A binder for this site on the streptococcal 2-amino-4-hydroxy-6-hydroxymethyldihydropteridine diphosphokinase had to fit a chemically mixed surface. Two helices and their neighbouring loops and strands placed hydrophobic side chains among charged and polar ones, which are costly to bury without a partner. The starting binder was a nanobody, numbered here sequentially along its chain, as is the target.

Target: MKHLAYLSIGGNMGNRQAYLQAALDKLASHPGCQLGLVSNIYETPAWGKTDQADFLNLACQVYTDLSAQDFLSACQNIEQELDRVRIEKWGQRTIDLDIIFWDEEKIQEENLIVPHPYAHERAFVLNPLAEIASDYRHPILKKVVSDLLAELGEQKDIKIFK

Starting nanobody: QVQLQESGGGLVQAGGSLRLSCAASGTSISDDSFGWYRQAPGKEREFVAAITYDGSTFYADSVKGRFTISRDNAKNTVYLQMNSLKPEDTAVYYCAVKERTERFTPSEYYWGQGTQVTVSS

Here is the predicted structure of the unmutated complex.
């Protein structure tokens, strides 16, 4: 496999754990992809609303022969496939697959910006990511993921999901 | 052992169509995931299309809307319908199978011999 991608996968609708597992299974089933390390699942409180379920998030490595654009398209297809099942019943999105890193590259395209422009500000991204990529050096910020996580400070409300 | 045999390649004019076939033996295609790859002279092999065991399909951006991957479980065969062909589609096309395994267990891959597709301008 020519490339290594880091994903953040998350959702707060329906059977959250089952949708995360289904996304991983679809990635693992793709002939051009192979799963690497997968973090624990983390639970984050829904922001500002009490009528939404808490978010579940994980990070994973995917080794792939796909180009970055073809890998993005595969991730979007997985989102659409999982959303299509729910749209048939309820009409809302269930899962997001976000590309955080692609090798050690910087990509600046209309539909794909890597490293993800906001990942370093998001505890729900950095906590799972630090399990599998603590020493990964951000190609723009020139800091390792563990340092980026430490800069966010204490996150009292984020916990590993059981 | 798993064996893959591609067929359906040939010479076609730009704008034309071809259908590639990949006949599998030694496995049931309903249990595995299949991909089409292509390699032009002097270039790296590139992903074209995939169909997973659960029926999800994936396409390279360069072929999306023009190519369709499908399977016929009764014939144990995977197809690539190629429409609106362009000279840049000229390549050897390879069928590959990825055996279904546990999520984190490395999968076995098997490749066909390839079939030549040539698109003339």
């Amino acid at each position: 496999m020519k490339h290594l991608a880091y994903l953040s996968i998350g959702g707060n609708m329906g059977n959250r754990q089952a949708y995360l597992q289904a996304a991983l299974d679809k990635l693992a089933s793709h002939p051009g992809c192979q799963l690497g390390l997968v973090s624990n699942i983390y639970e984050t409180p829904a922001w500002g609303k009490t009528d939404q379920a808490d978010f579940l998030n994980l990070a994973c490595q995917v080794y792939t022969d796909l180009s970055a654009q073809d890998f993005l398209s595969a991730c979007q297809n997985i989102e659409q496939e999982l959303d299509r099942v729910r749209i048939e019943k309820w009409g809302q999105r269930t899962i997001d697959l976000d590309i955080i890193f692609w090798d050690e590259e910087k990509i600046q395209e209309e539909n794909l910006i890597v490293p993800h422009p906001y990942a370093h500000e998001r505890a729900f991204v950095l906590n799972p990511l630090a399990e599998i990529a603590s020493d990964y050096r951000h190609p723009i910020l020139k800091k390792v993921v563990s340092d980026l996580l430490a800069e966010l400070g204490e996150q009292k409300d984020i916990k590993i999901f059981k | 052992q798993v064996q893959l045999q591609e067929s359906g390649g040939g010479l076609v004019q730009a704008g034309g169509s071809l259908r590639l076939s990949c006949a599998a033996s030694g496995t049931s295609i309903s249990d595995d995931s299949f991909g089409w790859y292509r390699q032009a002279p002097g270039k790296e092999r590139e992903f074209v299309a995939a169909i997973t065991y659960d029926g999800s399909t994936f396409y390279a951006d360069s072929v999306k809307g023009r190519f369709t991957i499908s399977r016929d479980n009764a014939k144990n065969t995977v197809y690539l319908q190629m429409n609106s062909l362009k000279p840049e589609d000229t390549a050897v096309y390879y069928c590959a199978v990825k055996e279904r395994t546990e999520r984190f267990t490395p999968s076995e891959y098997y490749w066909g011999q390839g079939t030549q597709v040539t698109v003339s301008s």

All structures and effects on binding described here were predicted by computer, and none was measured in a laboratory. Each round altered the best nanobody so far, the incumbent, and was judged against it.

## Round 1: Y109I

Y109I, in CDR3, ranked higher and became the incumbent. Tyrosine had rested against target Met1 and Pro31 and hydrogen-bonded to the Pro31 backbone, whereas isoleucine only grazed Pro31. Meanwhile, nanobody Tyr37 gained a hydrogen bond and packing with target Asp65, so the benefit may have been indirect.

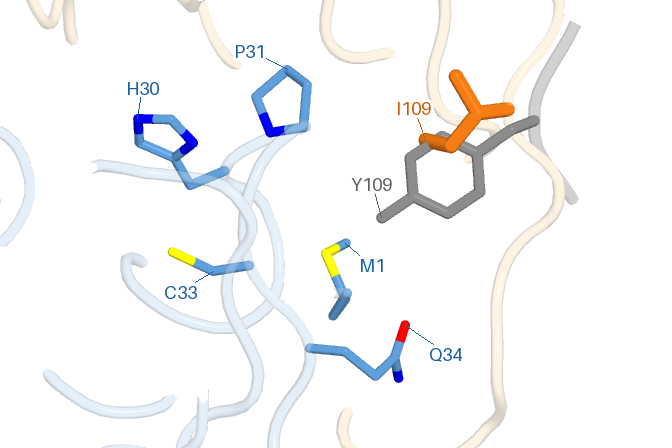
Y109I near Met1 and Pro31, with the old side chain gray, the new one orange and target residues blue. These views use one predicted model apiece and draw its polar contacts as dashes; the discussion ignores those that don't recur across predictions.

## Round 2: S56R

S56R, in CDR2, ranked far lower and was discarded. Serine had hydrogen-bonded to target Lys26, but the variant could not be placed reliably on the target. A long, positively charged side chain beside that lysine was plausibly unfavorable.

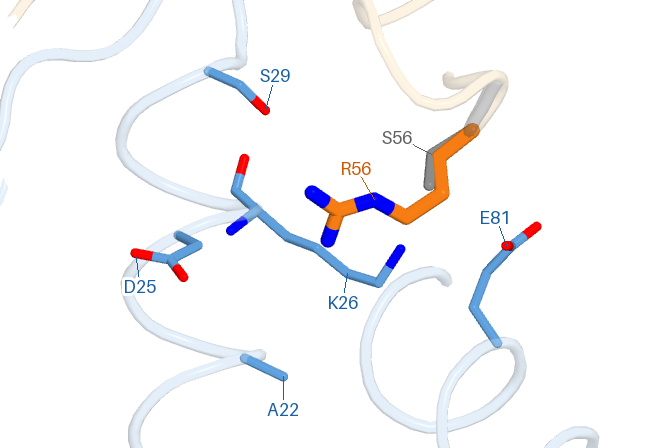
S56R, laid onto the earlier pose, near Asp25, Lys26 and Glu81.

## Round 3: F58Y

With F58Y, in CDR2, the nanobody was predicted to bind more tightly, and the substitution was kept. Both rings lay against target His30, Ala74, Asn77 and Ile78, while nanobody Ser33 lost contact with target Pro31. The added hydroxyl had no evident partner, leaving the gain unexplained.

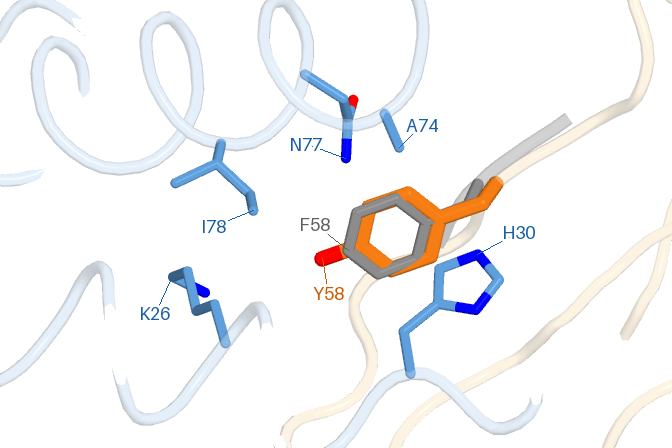
F58Y among Lys26, His30, Ala74, Asn77 and Ile78.

## Round 4: R103P

R103P, in CDR3, was predicted to bind much more weakly and was dropped. Arginine had lain against target Leu24 and Leu35 and formed a salt bridge with Asp25. No dependable binding orientation emerged with proline, which lacks that charge and reach and may also have distorted the loop.

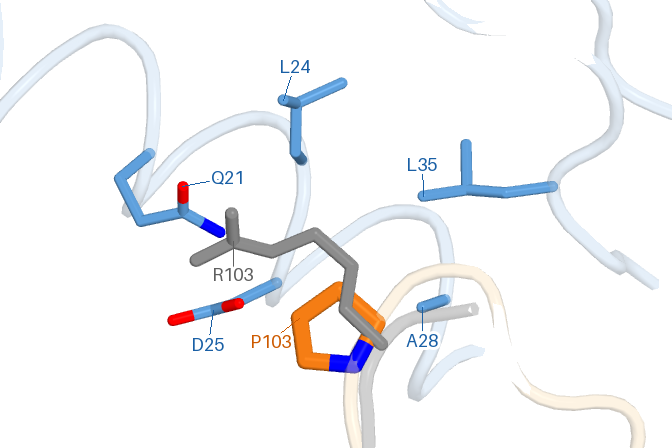
R103P near Leu24, Asp25 and Leu35.

## Round 5: F34Y

F34Y, in CDR1, ranked about level with the incumbent, which stayed. Either ring made only marginal contact with target Pro31, so the hydroxyl probably had little opportunity to affect the interface.

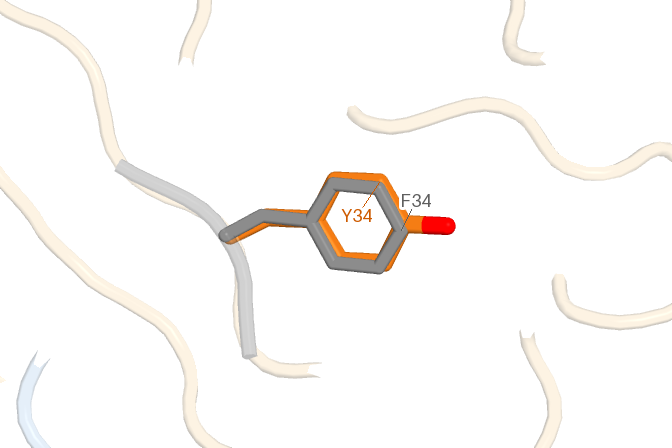
F34Y, with no target residue close enough to be drawn.

## Round 6: T52Y

T52Y, in CDR2, ranked far lower and was not retained. Threonine had sat against target Ser29, and the tyrosine variant gave no trustworthy complex. The aromatic ring was probably too bulky for the space beside this helix.

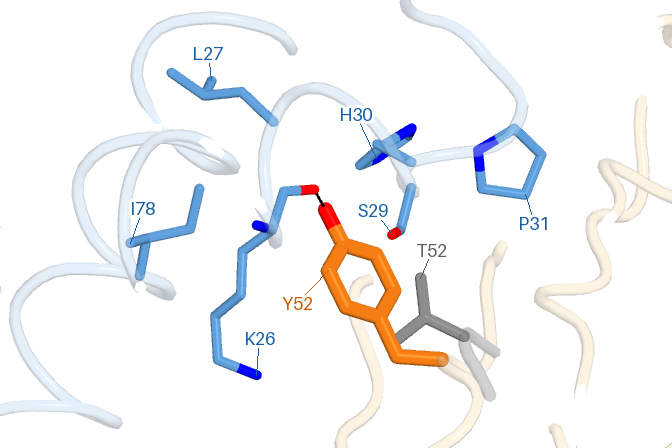
T52Y near Lys26, Ser29 and His30.

## Round 7: S28T/R103E/F104W

S28T/R103E/F104W was predicted to bind more tightly and became the incumbent. In CDR3, Phe104 had by then touched only target Val38, whereas tryptophan spread across Gln21, Leu24, Asp25, Ala28, Leu35 and Val38 and hydrogen-bonded to Asp25. Glu103 gave up the arginine's contacts, and CDR1 position 28 had no persistent contact before or after.

The indole, combining a broad hydrophobic face with a hydrogen-bond donor, was the likeliest contributor, although it was not tested alone. The arginine's salt bridge was dispensable in this combination, which suggested that proline had done more in round 4 than remove a charge.

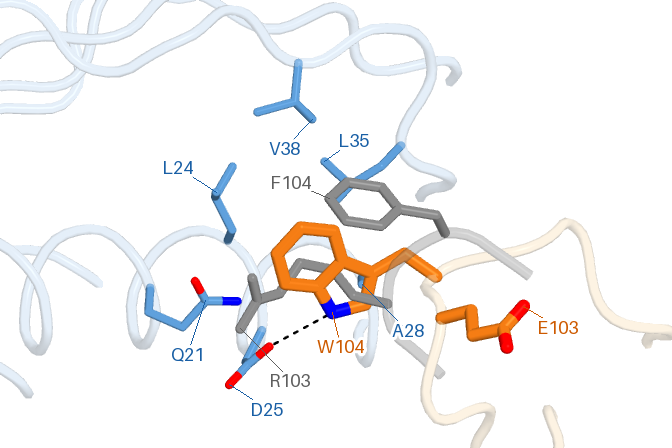
F104W and R103E near Gln21, Leu24, Asp25, Ala28, Leu35 and Val38.

## Round 8: G35E/S56P

G35E/S56P ranked far below the incumbent and was rejected. Gly35, in CDR1, had just brushed target Pro31, and Ser56 had hydrogen-bonded to Lys26. The variant's placement was uncertain. Glutamate may have crowded a space left by glycine, or proline may have strained CDR2, but the two effects could not be separated.

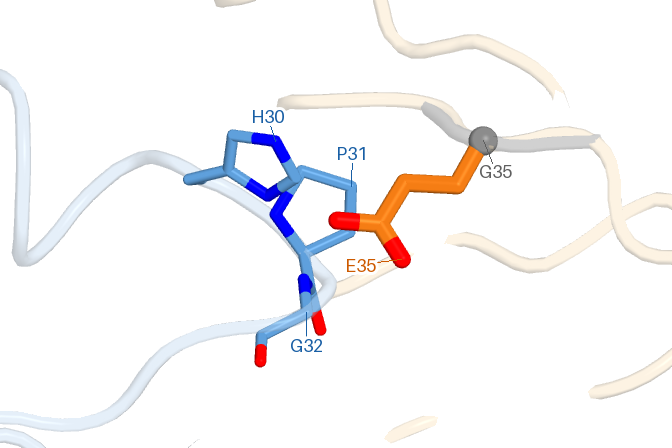
G35E, laid onto the earlier pose, near His30, Pro31 and Gly32.

## Round 9: D32N/Y58F/W104F

For D32N/Y58F/W104F, predicted binding was much weaker, and the incumbent stood. Phe104 still met target Leu24, Asp25, Ala28 and Leu35 and gained a backbone hydrogen bond to Gln34, but lost Gln21, Val38 and the hydrogen bond to Asp25. Position 58 kept its packing, and CDR1 position 32 still had no stable contact. Losing the indole was a plausible cause, though reversing the gain of round 3 could also have contributed.

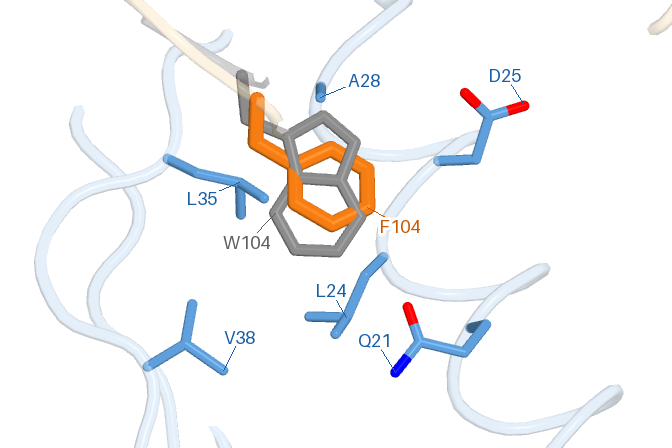
W104F near Gln21, Leu24, Asp25, Leu35 and Val38.

## Round 10: T52I/S56M

T52I/S56M ranked higher, and both substitutions were carried forward. Ile52 added target Lys26 to the existing Ser29 contact. Met56 exchanged serine's hydrogen bond for packing against Lys26, Asn77, Ile78 and Glu81, spanning the two helices. Nanobody Tyr58 also gained a hydrogen bond to the Lys26 backbone, although nanobody Asp54 came near the like charge of target Glu81.

Lysine and glutamate have hydrocarbon stems beneath their charged tips, and moderately sized nonpolar side chains probably covered these well. Neither substitution could be credited alone.

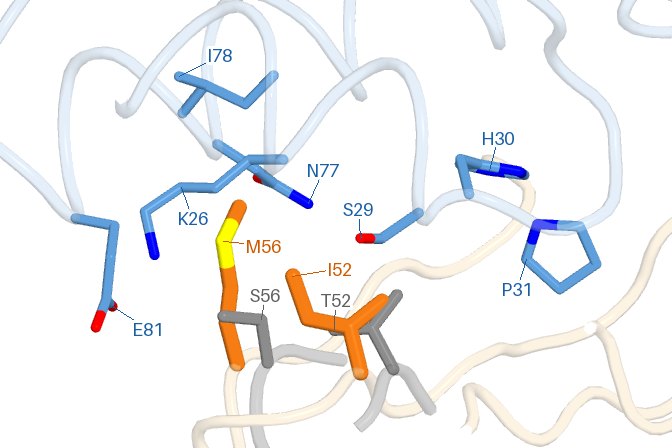
S56M and T52I near Lys26, Ser29, Asn77, Ile78 and Glu81.

## Round 11: M56R/Y58F/W104L

M56R/Y58F/W104L was predicted to bind far more weakly and was set aside. No reliable complex was obtained. The variant put a positive charge beside target Lys26, removed the hydroxyl of Tyr58 and replaced the indole with a smaller group unable to hydrogen-bond to Asp25. Any could have mattered, though Arg56 had already fared badly alone.

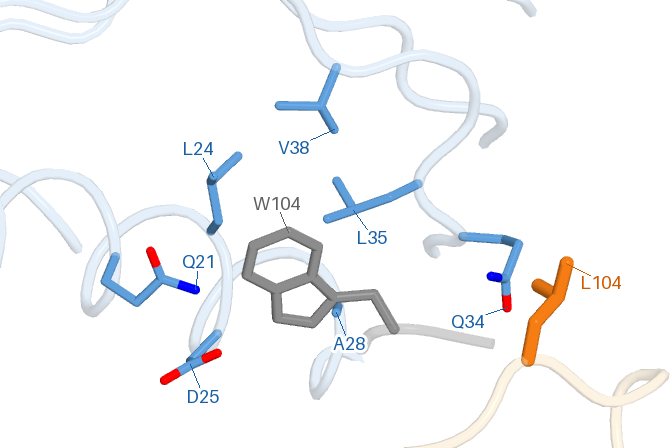
W104L, laid onto the earlier pose, near Leu24, Asp25, Leu35 and Val38.

## Round 12: I109M

I109M left the ranking essentially unchanged and was not adopted. Methionine made fuller contact with target Pro31 than isoleucine had, and nanobody Ser33 regained its own contact there. Extra packing on this proline apparently brought little.

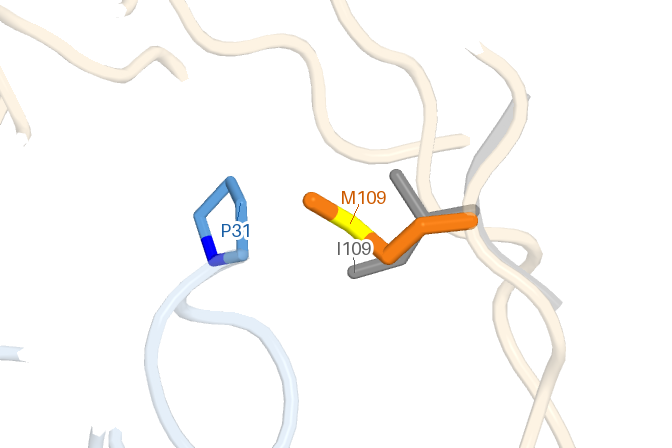
I109M beside Pro31.

## Round 13: G35N/I52N/S107L

G35N/I52N/S107L ranked much lower, so the incumbent remained. Gly35 and CDR3 Ser107 had only skimmed target Pro31 and Gln34, respectively, while Ile52 had lain against Lys26 and Ser29. Because the variant's orientation was unresolved, crowding at position 35 or 107 and lost nonpolar contact at 52 all remained possible explanations.

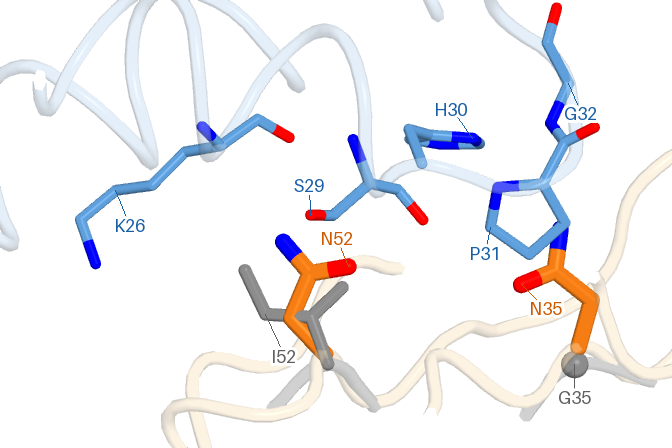
I52N and G35N, laid onto the earlier pose, near Lys26, Ser29, Pro31 and Gly32.

## Round 14: Y53S/Y58F

Much weaker binding was predicted for Y53S/Y58F, which was discarded. In CDR2, Ser53 kept little of the tyrosine's contact with target Ser29, and Phe58 retained its packing but lost the hydrogen bond to the Lys26 backbone. The nanobody shifted on the target, and its Asp54 no longer lay near target Glu81. Either lost interaction might have helped to hold the loop in place.

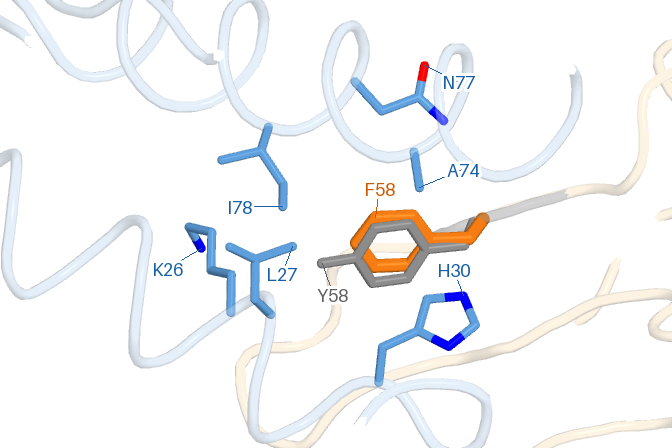
Y58F near Lys26, His30, Ala74, Asn77 and Ile78.

## Round 15: Y53F

Y53F ranked about the same as the incumbent and did not replace it. Phenylalanine preserved the contact with target Ser29 and added one with Asp25. The hydroxyl at this position therefore seemed unnecessary.

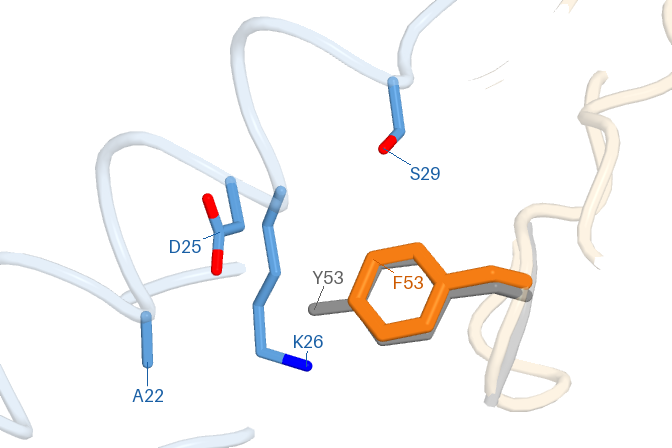
Y53F near Asp25, Lys26 and Ser29.

## Round 16: Y53F/Y58Q

Y53F/Y58Q ranked far lower and was rejected. Phe53 touched target Asp25, Lys26 and Ser29. Gln58 lay against His30, Ser73 and Ala74 and hydrogen-bonded to Asn77 and the backbones of Asp70 and Ala74, but lost Ile78 and the bond to Lys26. Other contacts rearranged, with nanobody Met56 leaving target Lys26 and nanobody Trp104 leaving target Ala28.

Since Y53F alone had been neutral, Y58Q was the probable cause. Its new hydrogen bonds apparently could not replace an aromatic ring between the helices.

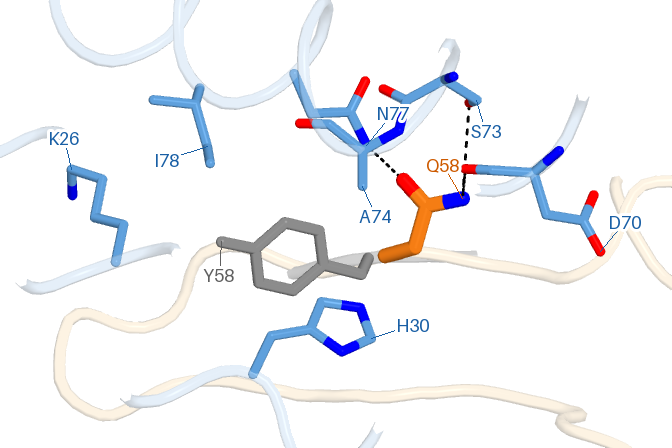
Y58Q near His30, Asp70, Ser73, Ala74, Asn77 and Ile78.

## Round 17: I109V

I109V made no appreciable difference to predicted binding, and isoleucine was retained. Valine likewise made only glancing contact with target Pro31, consistent with a position tolerant of different aliphatic side chains.

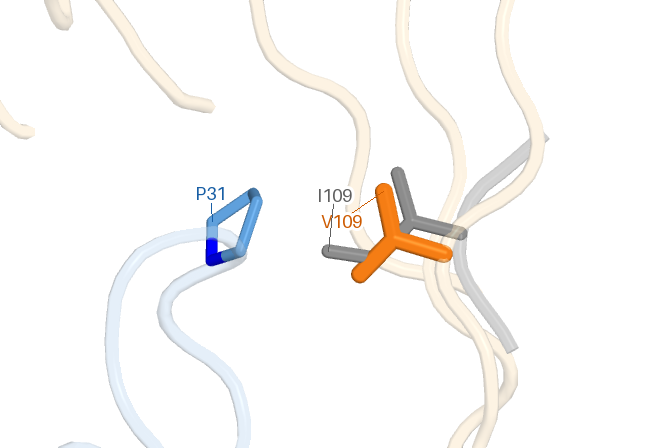
I109V beside Pro31.

## What the predictions favored

The best design was that of round 10, carrying S28T/T52I/S56M/F58Y/R103E/F104W/Y109I. It ranked far above the starting nanobody, and its interface was predicted with confidence.

Final nanobody: QVQLQESGGGLVQAGGSLRLSCAASGTTISDDSFGWYRQAPGKEREFVAAIIYDGMTYYADSVKGRFTISRDNAKNTVYLQMNSLKPEDTAVYYCAVKERTEEWTPSEIYWGQGTQVTVSS

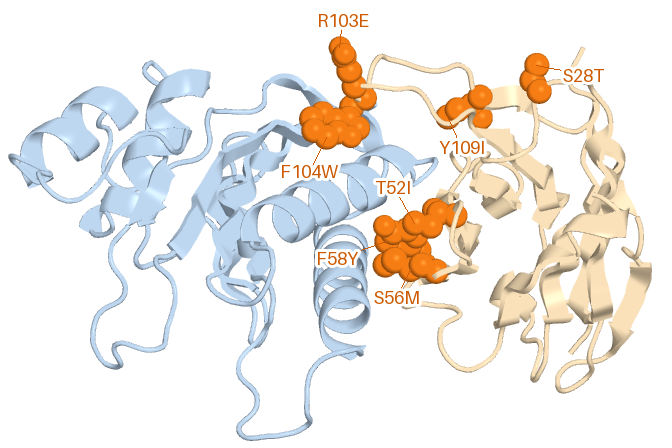
The final complex, with the target pale blue, the nanobody pale orange and side chains differing from the start as orange spheres.

The predictions favored nonpolar coverage of two target patches, supported by hydrogen bonds. In CDR3, Trp104 covered Leu24, Ala28, Leu35 and Val38 while bonding to Asp25. In CDR2, Tyr58 lay against His30, Ala74, Asn77 and Ile78, with Ile52 and Met56 around Lys26. Either tyrosine or phenylalanine served at position 53, and aliphatic residues were preferred to tyrosine at 109. Nanobody Lys98, bonded to the target backbone, and the salt bridges from nanobody Glu44 and Asp54 to target Lys2 and Lys26 were present in both starting and final designs but were never varied.

The predictions disfavored arginine at 56, tyrosine at 52, proline at 103 and, very probably, glutamine at 58. Replacing Gly35 or shrinking Trp104 also appeared best avoided, although those substitutions were only tested alongside others.